# Tuning a minibinder against an RCK C-terminal domain-containing protein

Our target was an RCK C-terminal domain-containing protein from Actinomycetes.

Target sequence: MEVEQTVLPGIGLRHEFTTRSGRRIGIVSHRTGRRDLVIYDPDDPDRACETVKLNDEEADALVELLGAPRIVQRLNALHRDVEGLVSLQLPIPSGSRYDGRPMGDARVRTRTGASIVAVVRSGQVVASPGPEFVLAGDDVVVVVGSPESTAAVADIFSHG

Starting minibinder: GARARLYRNIRRFDILKAEVLQEEIDRARRAGTRAGRRFAARLEVIRANTLRNIRELEELLRQ

Predicted structure:
């Protein structure tokens, strides 16, 4: 994939590329920090058919939404590089004992030896949590350990 | 025993995790944008927590 860069005097930079499906996409990075997302007409690639203006917060959200899934996949796959480890994703049921409670209340390492390495909330990875992290219903806890230790964690979150 | 082996394996996993996070931090910073720098800063918090977990596992293994 080749990215083209154009200097826009007085404005900023424009970066453009073409997707594998043939759609030309551009980003105009203004010196003020604003981003314009430009989608070009598939029948006239020099003509923009849609432009979306993004403020700093919206651009941050887009970067996280686009970047986080790759990082999650890389992190989840790491257990394959260490003999004897498995990864288990455990949903926290809404209304369960741990809904609204600090993660440390489950005492996962002490009780099982396994490690909680991430929490996924609303499709995004929440920071690698310490024991003070407050769990919420519909969170998915990512656990790494032996097959036996991860099964024990599943029991903890099912029964308490 | 089995607990110590588990801790050694999780420590190795966390070392690999810190390396992946550093690569993604570097990638986000290479964008040269405010959004990239803010994303990198969030990943740095995750990496710092990972390093803390490595130190805790090392302490547990010393016991």
């Amino acid at each position: 994939m080749e990215v083209e860069q154009t200097v826009l005097p007085g404005i900023g930079l424009r970066h453009e590329f073409t997707t594998r499906s043939g759609r030309r996409i551009g980003i105009v990075s203004h010196r003020t920090g604003r981003r314009d997302l430009v989608i070009y007409d598939p029948d006239d690639p020099d003509r923009a058919c849609e432009t979306v203006k993004l403020n700093d917060e919206e651009a941050d959200a887009l970067v996280e939404l686009l970047g986080a899934p790759r990082i999650v996949q890389r992190l989840n796959a790491l257990h394959r590089d260490v003999e004897g480890l498995v990864s288990l994703q455990l949903p926290i049921p809404s209304g369960s004992r741990y809904d609204g409670r600090p993660m440390g209340d489950a005492r996962v390492r002490t009780r099982t030896g396994a490690s909680i390495v991430a929490v996924v909330r609303s499709g995004q990875v929440v920071a690698s949590p310490g024991p003070e992290f407050v769990l919420a219903g519909d969170d998915v806890v990512v656990v790494v350990g032996s097959p036996e230790s991860t099964a024990a964690v599943a029991d903890i979150f099912s029964h308490g | 025993g089995a607990r110590a082996r588990l801790y050694r394996n999780i420590r190795r996993f966390d070392i690999l995790k810190a390396e992946v996070l550093q690569e993604e931090i570097d990638r986000a910073r290479r964008a040269g944008t405010r959004a990239g720098r803010r994303f990198a800063a969030r990943l740095e918090v995750i990496r710092a927590n990972t390093l803390r977990n490595i130190r805790e596992l090392e302490e547990l293994l010393r016991q």

Every structure here was computed, and every effect on binding was predicted from those models rather than measured.

## 1. Leu57Ile

We began in the binder's second helix, with the starting design as the reference. Leu57Ile rearranged a side chain that only grazed the target's Arg109. Predicted binding was essentially unchanged, and the reference stayed. Isoleucine found no lasting partner, which suggested that this position lay too near the edge for its branching to matter.

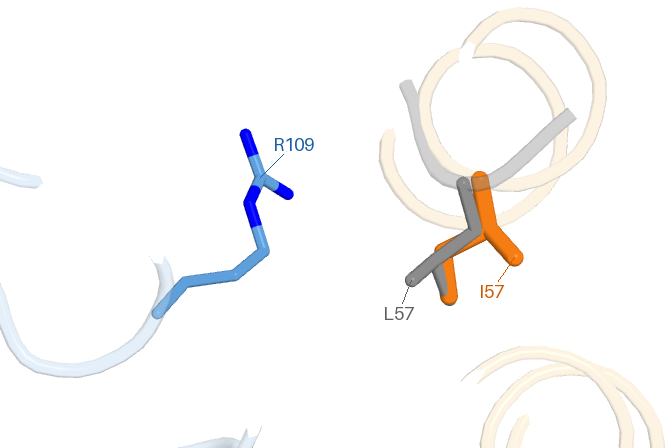
Leu57Ile beside target Arg109, with the old side chain in gray, the new one in orange and the target's residues in blue. The close-ups each come from a single predicted structure, whose polar contacts are dashed; a bond that most other predictions lack is treated as absent in the text.

## 2. Leu6Glu

Over in the first helix, Leu6Glu put a charge where leucine had rested against the target's Gly113, Gly145 and Ser146. Predicted affinity held steady, so leucine remained. Glutamate still touched Gly113 and formed hydrogen bonds to the target's Ser149 and the backbone of Ser146. These polar contacts may have roughly repaid the lost nonpolar ones.

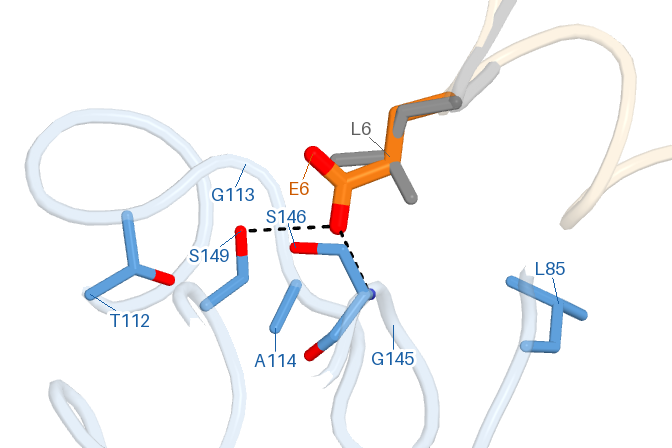
Leu6Glu among target residues including Gly113, Gly145, Ser146 and Ser149.

## 3. Tyr7Phe

Next door, Tyr7Phe removed the hydroxyl from a ring that lay against the target's Arg109 and Gly113. The variant was predicted to bind about as well as the reference and was set aside. Phenylalanine kept only the Gly113 contact, while binder Thr50 gained a hydrogen bond to target Ser128. The hydroxyl seemed dispensable.

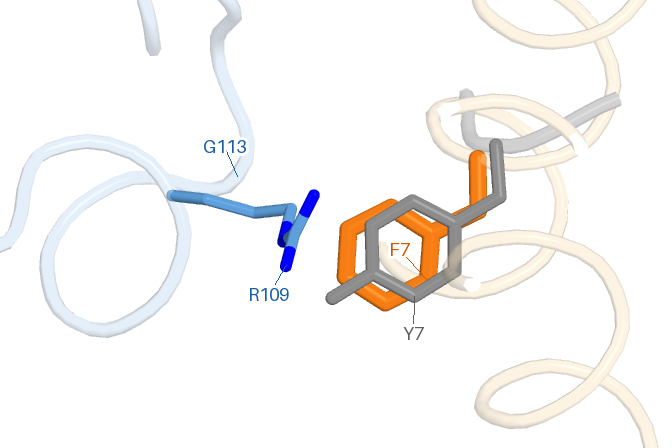
Tyr7Phe with target Arg109 and Gly113.

## 4. Leu6Trp

Leu6Trp brought a large aromatic ring to the leucine's place beside target Gly113, Gly145 and Ser146. Predicted binding hardly moved, and the reference stood.

Tryptophan leaned on target Thr112 instead. The binder's Ile10 traded target Ala114 and Ser115 for Leu85, and its Asp14 gained a salt bridge with target Arg109. This end of the interface apparently could rearrange at little net cost.

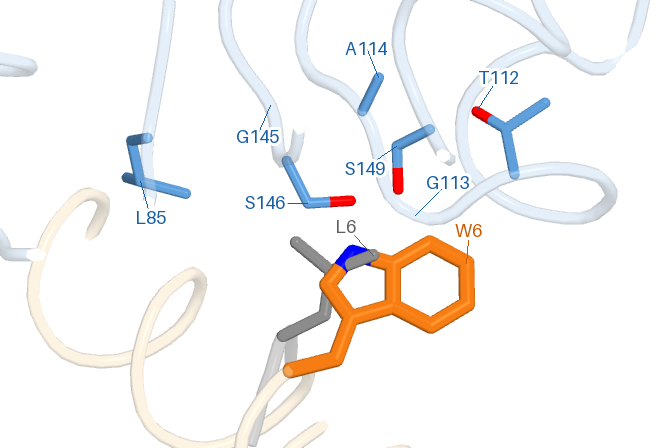
Leu6Trp near target residues including Leu85, Thr112, Gly113, Gly145 and Ser146.

## 5. Glu56Tyr

In the second helix, Glu56Tyr replaced an acid that formed a salt bridge with the target's Arg109. There was no clear change in predicted affinity, and glutamate was retained. Tyrosine lay against that same arginine, and binder Arg38 picked up a salt bridge to target Asp56. Either the original bridge contributed little or the new contacts made up for it.

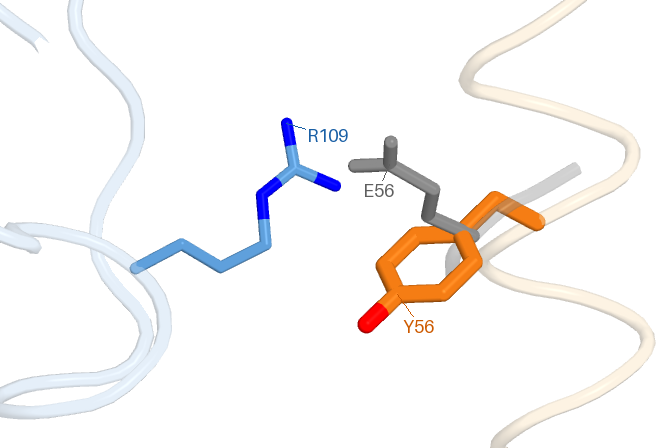
Glu56Tyr next to target Arg109.

## 6. Asn9Tyr

Asn9Tyr changed a first-helix residue that touched Val82 and Leu85 in a target loop and hydrogen-bonded to the backbone of that loop's Glu83. This variant was predicted to bind more weakly and was dropped.

Tyrosine spread along the loop from Val82 to Leu85, but the hydrogen bond disappeared, and binder Leu6 lost touch with target Ser146. Covering more of the loop probably could not replace a well-placed bond to its backbone.

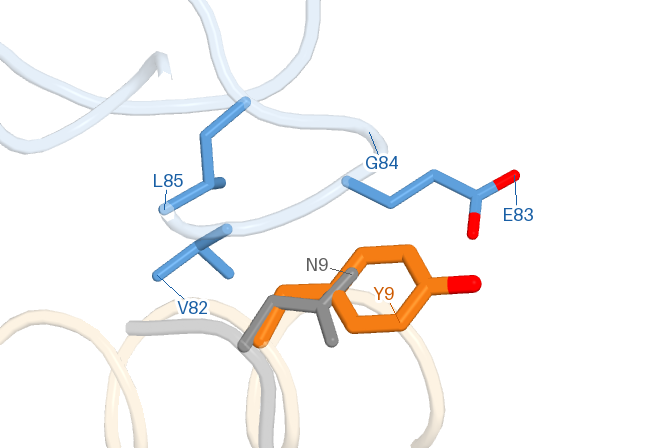
Asn9Tyr alongside target Val82, Glu83, Gly84 and Leu85.

## 7. Lys17Tyr

Farther along the first helix came Lys17Tyr. The lysine had touched target Leu75 and made hydrogen bonds to target Ser128 and the Val117 backbone. Predicted affinity rose, and this variant became the reference.

Tyrosine gave up those hydrogen bonds and settled against the target's Leu75 and Leu78. Around it, binder Ile10, Phe13 and Ile46 gained contacts with target Val144, Leu75 and Val125, respectively, although a few other contacts lapsed. An aromatic ring likely suited this hydrophobic patch better than a charge, which is costly to take out of water.

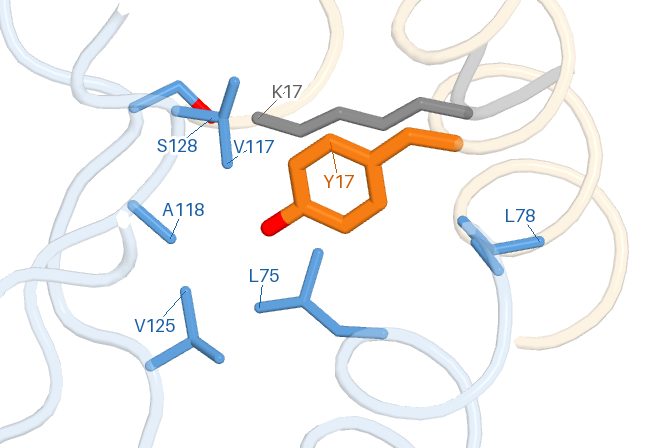
Lys17Tyr amid target residues including Leu75, Leu78, Val117 and Ser128.

## 8. Leu16Tyr

Leu16Tyr placed another tyrosine right beside it, where leucine had met the target's Leu78. Predicted binding was much weaker, so the reference kept its leucine.

The ring reached both Leu78 and Val82 on the target. Elsewhere, though, binder Tyr7, Ile10 and Phe39 lost contact with target Arg109, Val144 and Glu64, respectively. A rigid, bulky group may have shifted how the binder sat, but the local contacts did not explain so large a penalty.

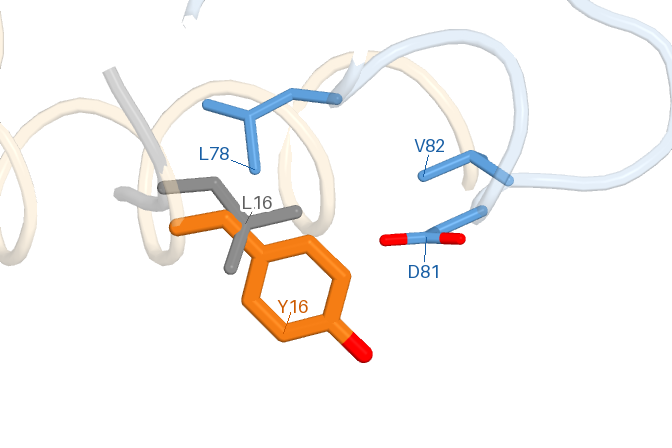
Leu16Tyr with target Leu78, Asp81 and Val82.

## 9. Asn9Arg

Asn9Arg returned us to the asparagine, which now touched target Val82 and still bonded to the Glu83 backbone. The variant was predicted to bind more tightly and took over as the reference, carrying Tyr17 with it.

Arginine preserved both interactions and added contact with target Gly84. Tyrosine had also reached Gly84, but without the hydrogen bond. A long, flexible donor could plausibly follow the loop while holding its backbone, and the nearby acidic residues may have favored a positive charge.

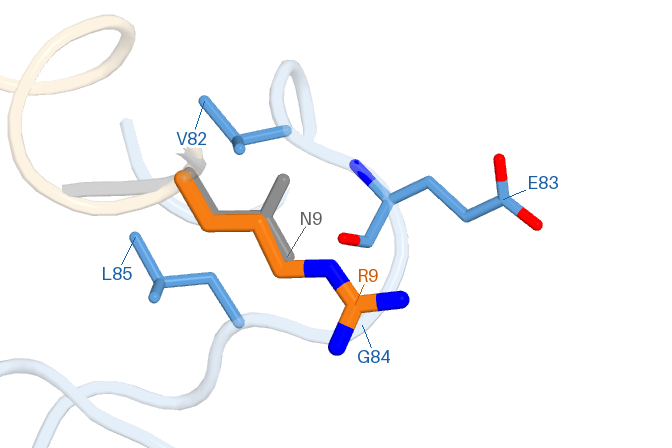
Asn9Arg alongside target Val82, Glu83, Gly84 and Leu85.

## 10. Leu16Lys

Leu16Lys swapped the first-helix leucine facing target Leu78 for a long, charged chain. Predicted affinity stayed about level, and the mutation was not kept. Lysine left Leu78 for the target's Asp81 and Val82. Set beside the tyrosine variant, this suggested that the position could accommodate a flexible chain much more easily than a ring.

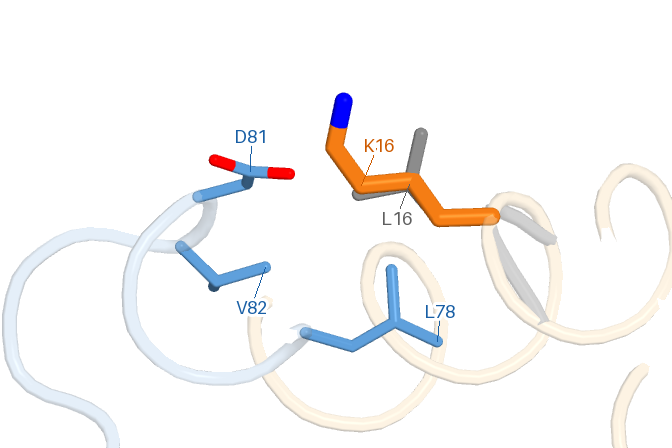
Leu16Lys with target Leu78, Asp81 and Val82.

## 11. Arg38Lys

In the second helix, Arg38Lys shortened a residue that lay against target Asp60 and formed a salt bridge with it. The variant was predicted to bind much as before, leaving the reference in place. Lysine made less close contact but maintained the bridge, so the charge probably mattered more than the group carrying it.

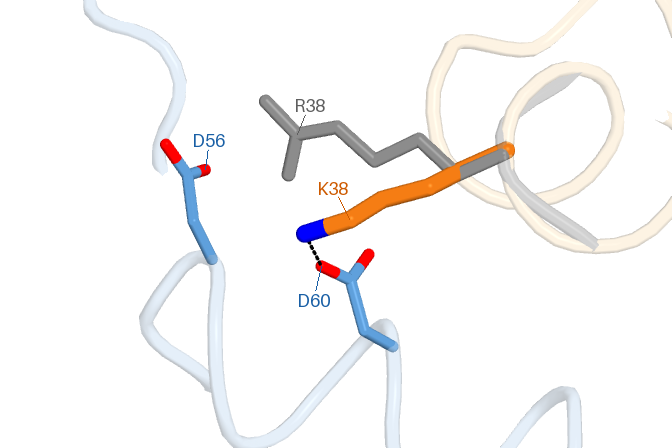
Arg38Lys near target Asp56 and Asp60.

## 12. Phe39Arg

One residue along, Phe39Arg replaced a ring that sat against Val63, Glu64 and Gly67 of the target. Predicted affinity fell sharply, and the variant was discarded.

Arginine formed a salt bridge with Glu64 but gave up the ring's snug fit. Far away, binder Arg3 and Tyr7 also let go of target Arg109. The surface around valine and glycine likely needed nonpolar cover, for which a new charge pair was a poor substitute.

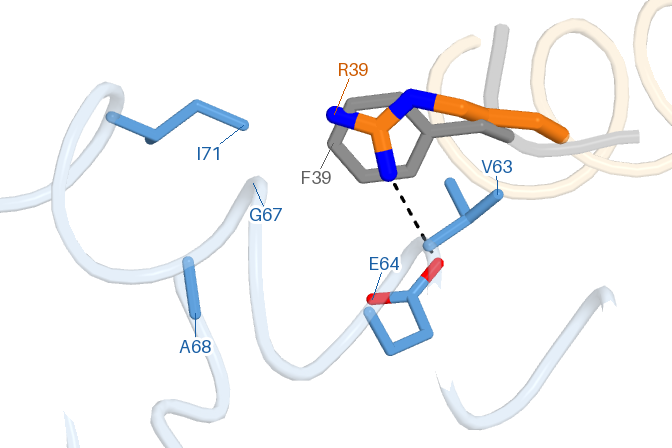
Phe39Arg facing target Val63, Glu64, Gly67, Ala68 and Ile71.

## 13. Arg42Glu

A helical turn later, Arg42Glu reversed the charge of a residue that rested on target Glu64 and formed a salt bridge to it. This variant was predicted to bind far more weakly, and arginine stayed.

Glutamate had no stable partner, and binder Ile46 lost its contact with target Val125. The likeliest explanation was electrostatic: the mutation removed an attraction and brought a negative charge toward an acidic target helix.

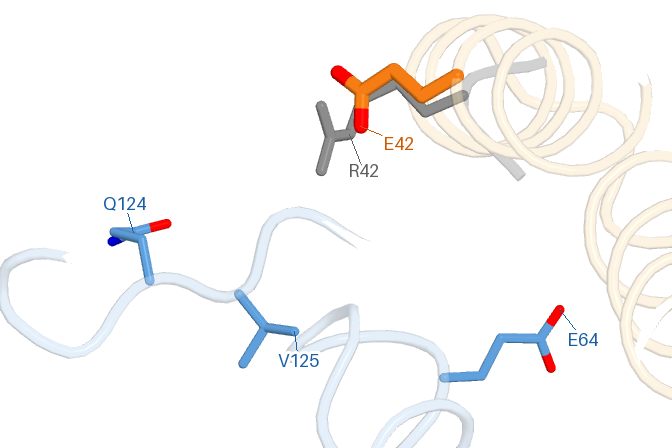
Arg42Glu with target Glu64, Gln124 and Val125.

## 14. Ile46Ala

Ile46Ala trimmed a second-helix side chain that touched the target's Val125, Val126 and Ala127. Predicted binding was stronger, and Ala46 joined Arg9 and Tyr17 in the new reference.

Of those partners alanine kept only Ala127, but its backbone now hydrogen-bonded to target Ser128. Meanwhile, binder Tyr17 reached target Val117 and bonded to its backbone, and binder Arg9 met target Leu85. A few contacts were lost elsewhere, yet removing bulk seemed to let the binder settle closer to this target strand.

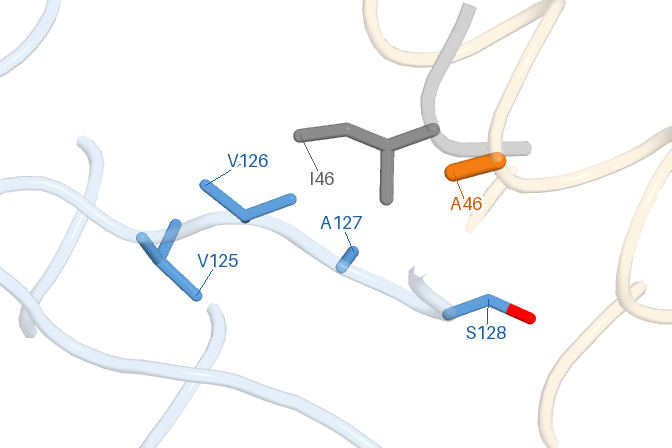
Ile46Ala beside target Val125, Val126, Ala127 and Ser128.

## 15. Arg12Glu

Back in the first helix, Arg12Glu reversed the charge of a residue touching target Val82. Predicted affinity was little altered, and the reference was retained. Glutamate still touched Val82, while binder Arg9 and Arg27 added contacts with target Glu83 and Arg70, respectively. Unlike binder Arg42, this arginine had no salt bridge to lose, which may explain the tolerance.

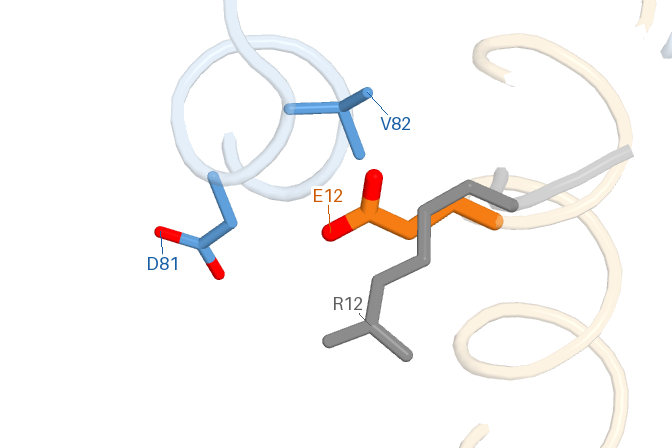
Arg12Glu near target Asp81 and Val82.

## 16. Leu16Lys

Leu16Lys came up again, now on the reference containing Ala46, where the leucine still met target Leu78. Predicted binding remained about the same, and the mutation was left out. This time lysine held on to Leu78 while also reaching target Asp81 and Val82. With or without Leu78, a flexible chain appeared acceptable here but offered no advantage.

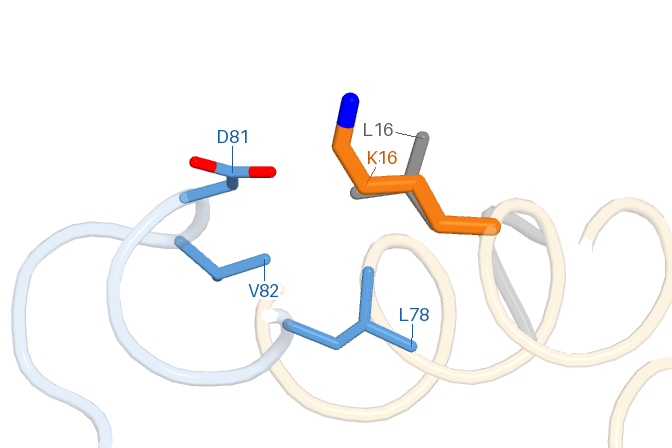
Leu16Lys beside target Leu78, Asp81 and Val82.

## The resulting design and what the target wants

The best design was variant 14, combining Asn9Arg, Lys17Tyr and Ile46Ala. It was predicted to bind far more tightly than the starting design, and its interface was modelled with confidence.

Final minibinder: GARARLYRRIRRFDILYAEVLQEEIDRARRAGTRAGRRFAARLEVARANTLRNIRELEELLRQ

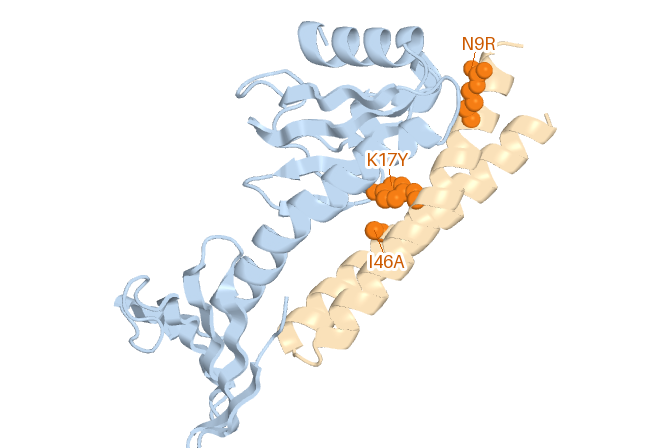
The whole final complex, with the target in pale blue, the binder in pale orange and the side chains that differ from the start as orange spheres.

So what did the predictions favor? At the center, they favored aromatic and nonpolar side chains over the target's Leu75, Leu78 and Val117. Binder Tyr17 covered that patch and, in the final model, hydrogen-bonded to the target backbone at Val117 and Ser128. Binder Ile10, Phe13 and Val20 extended this face, though they were never mutated. On the second helix, the predictions preferred phenylalanine to arginine at position 39, where the ring ended up against target Ile71.

Around that core, they favored a flexible hydrogen-bond donor at binder position 9 for the target's Glu83 backbone, and a small residue at position 46 beside target Ala127 and Ser128. Positive charges at binder positions 38 and 42 matched target Asp60 and Glu64. Binder Glu23 and Glu24 likewise paired with the target's basic patch of Arg70 and Arg74, although their contribution went untested. Binder positions 6, 7, 12, 56 and 57 tolerated the substitutions tried.

The choices to avoid, judging by predicted binding, were tyrosine at binder position 9 and, above all, tyrosine at 16, arginine in place of the ring at 39, and an acid at 42.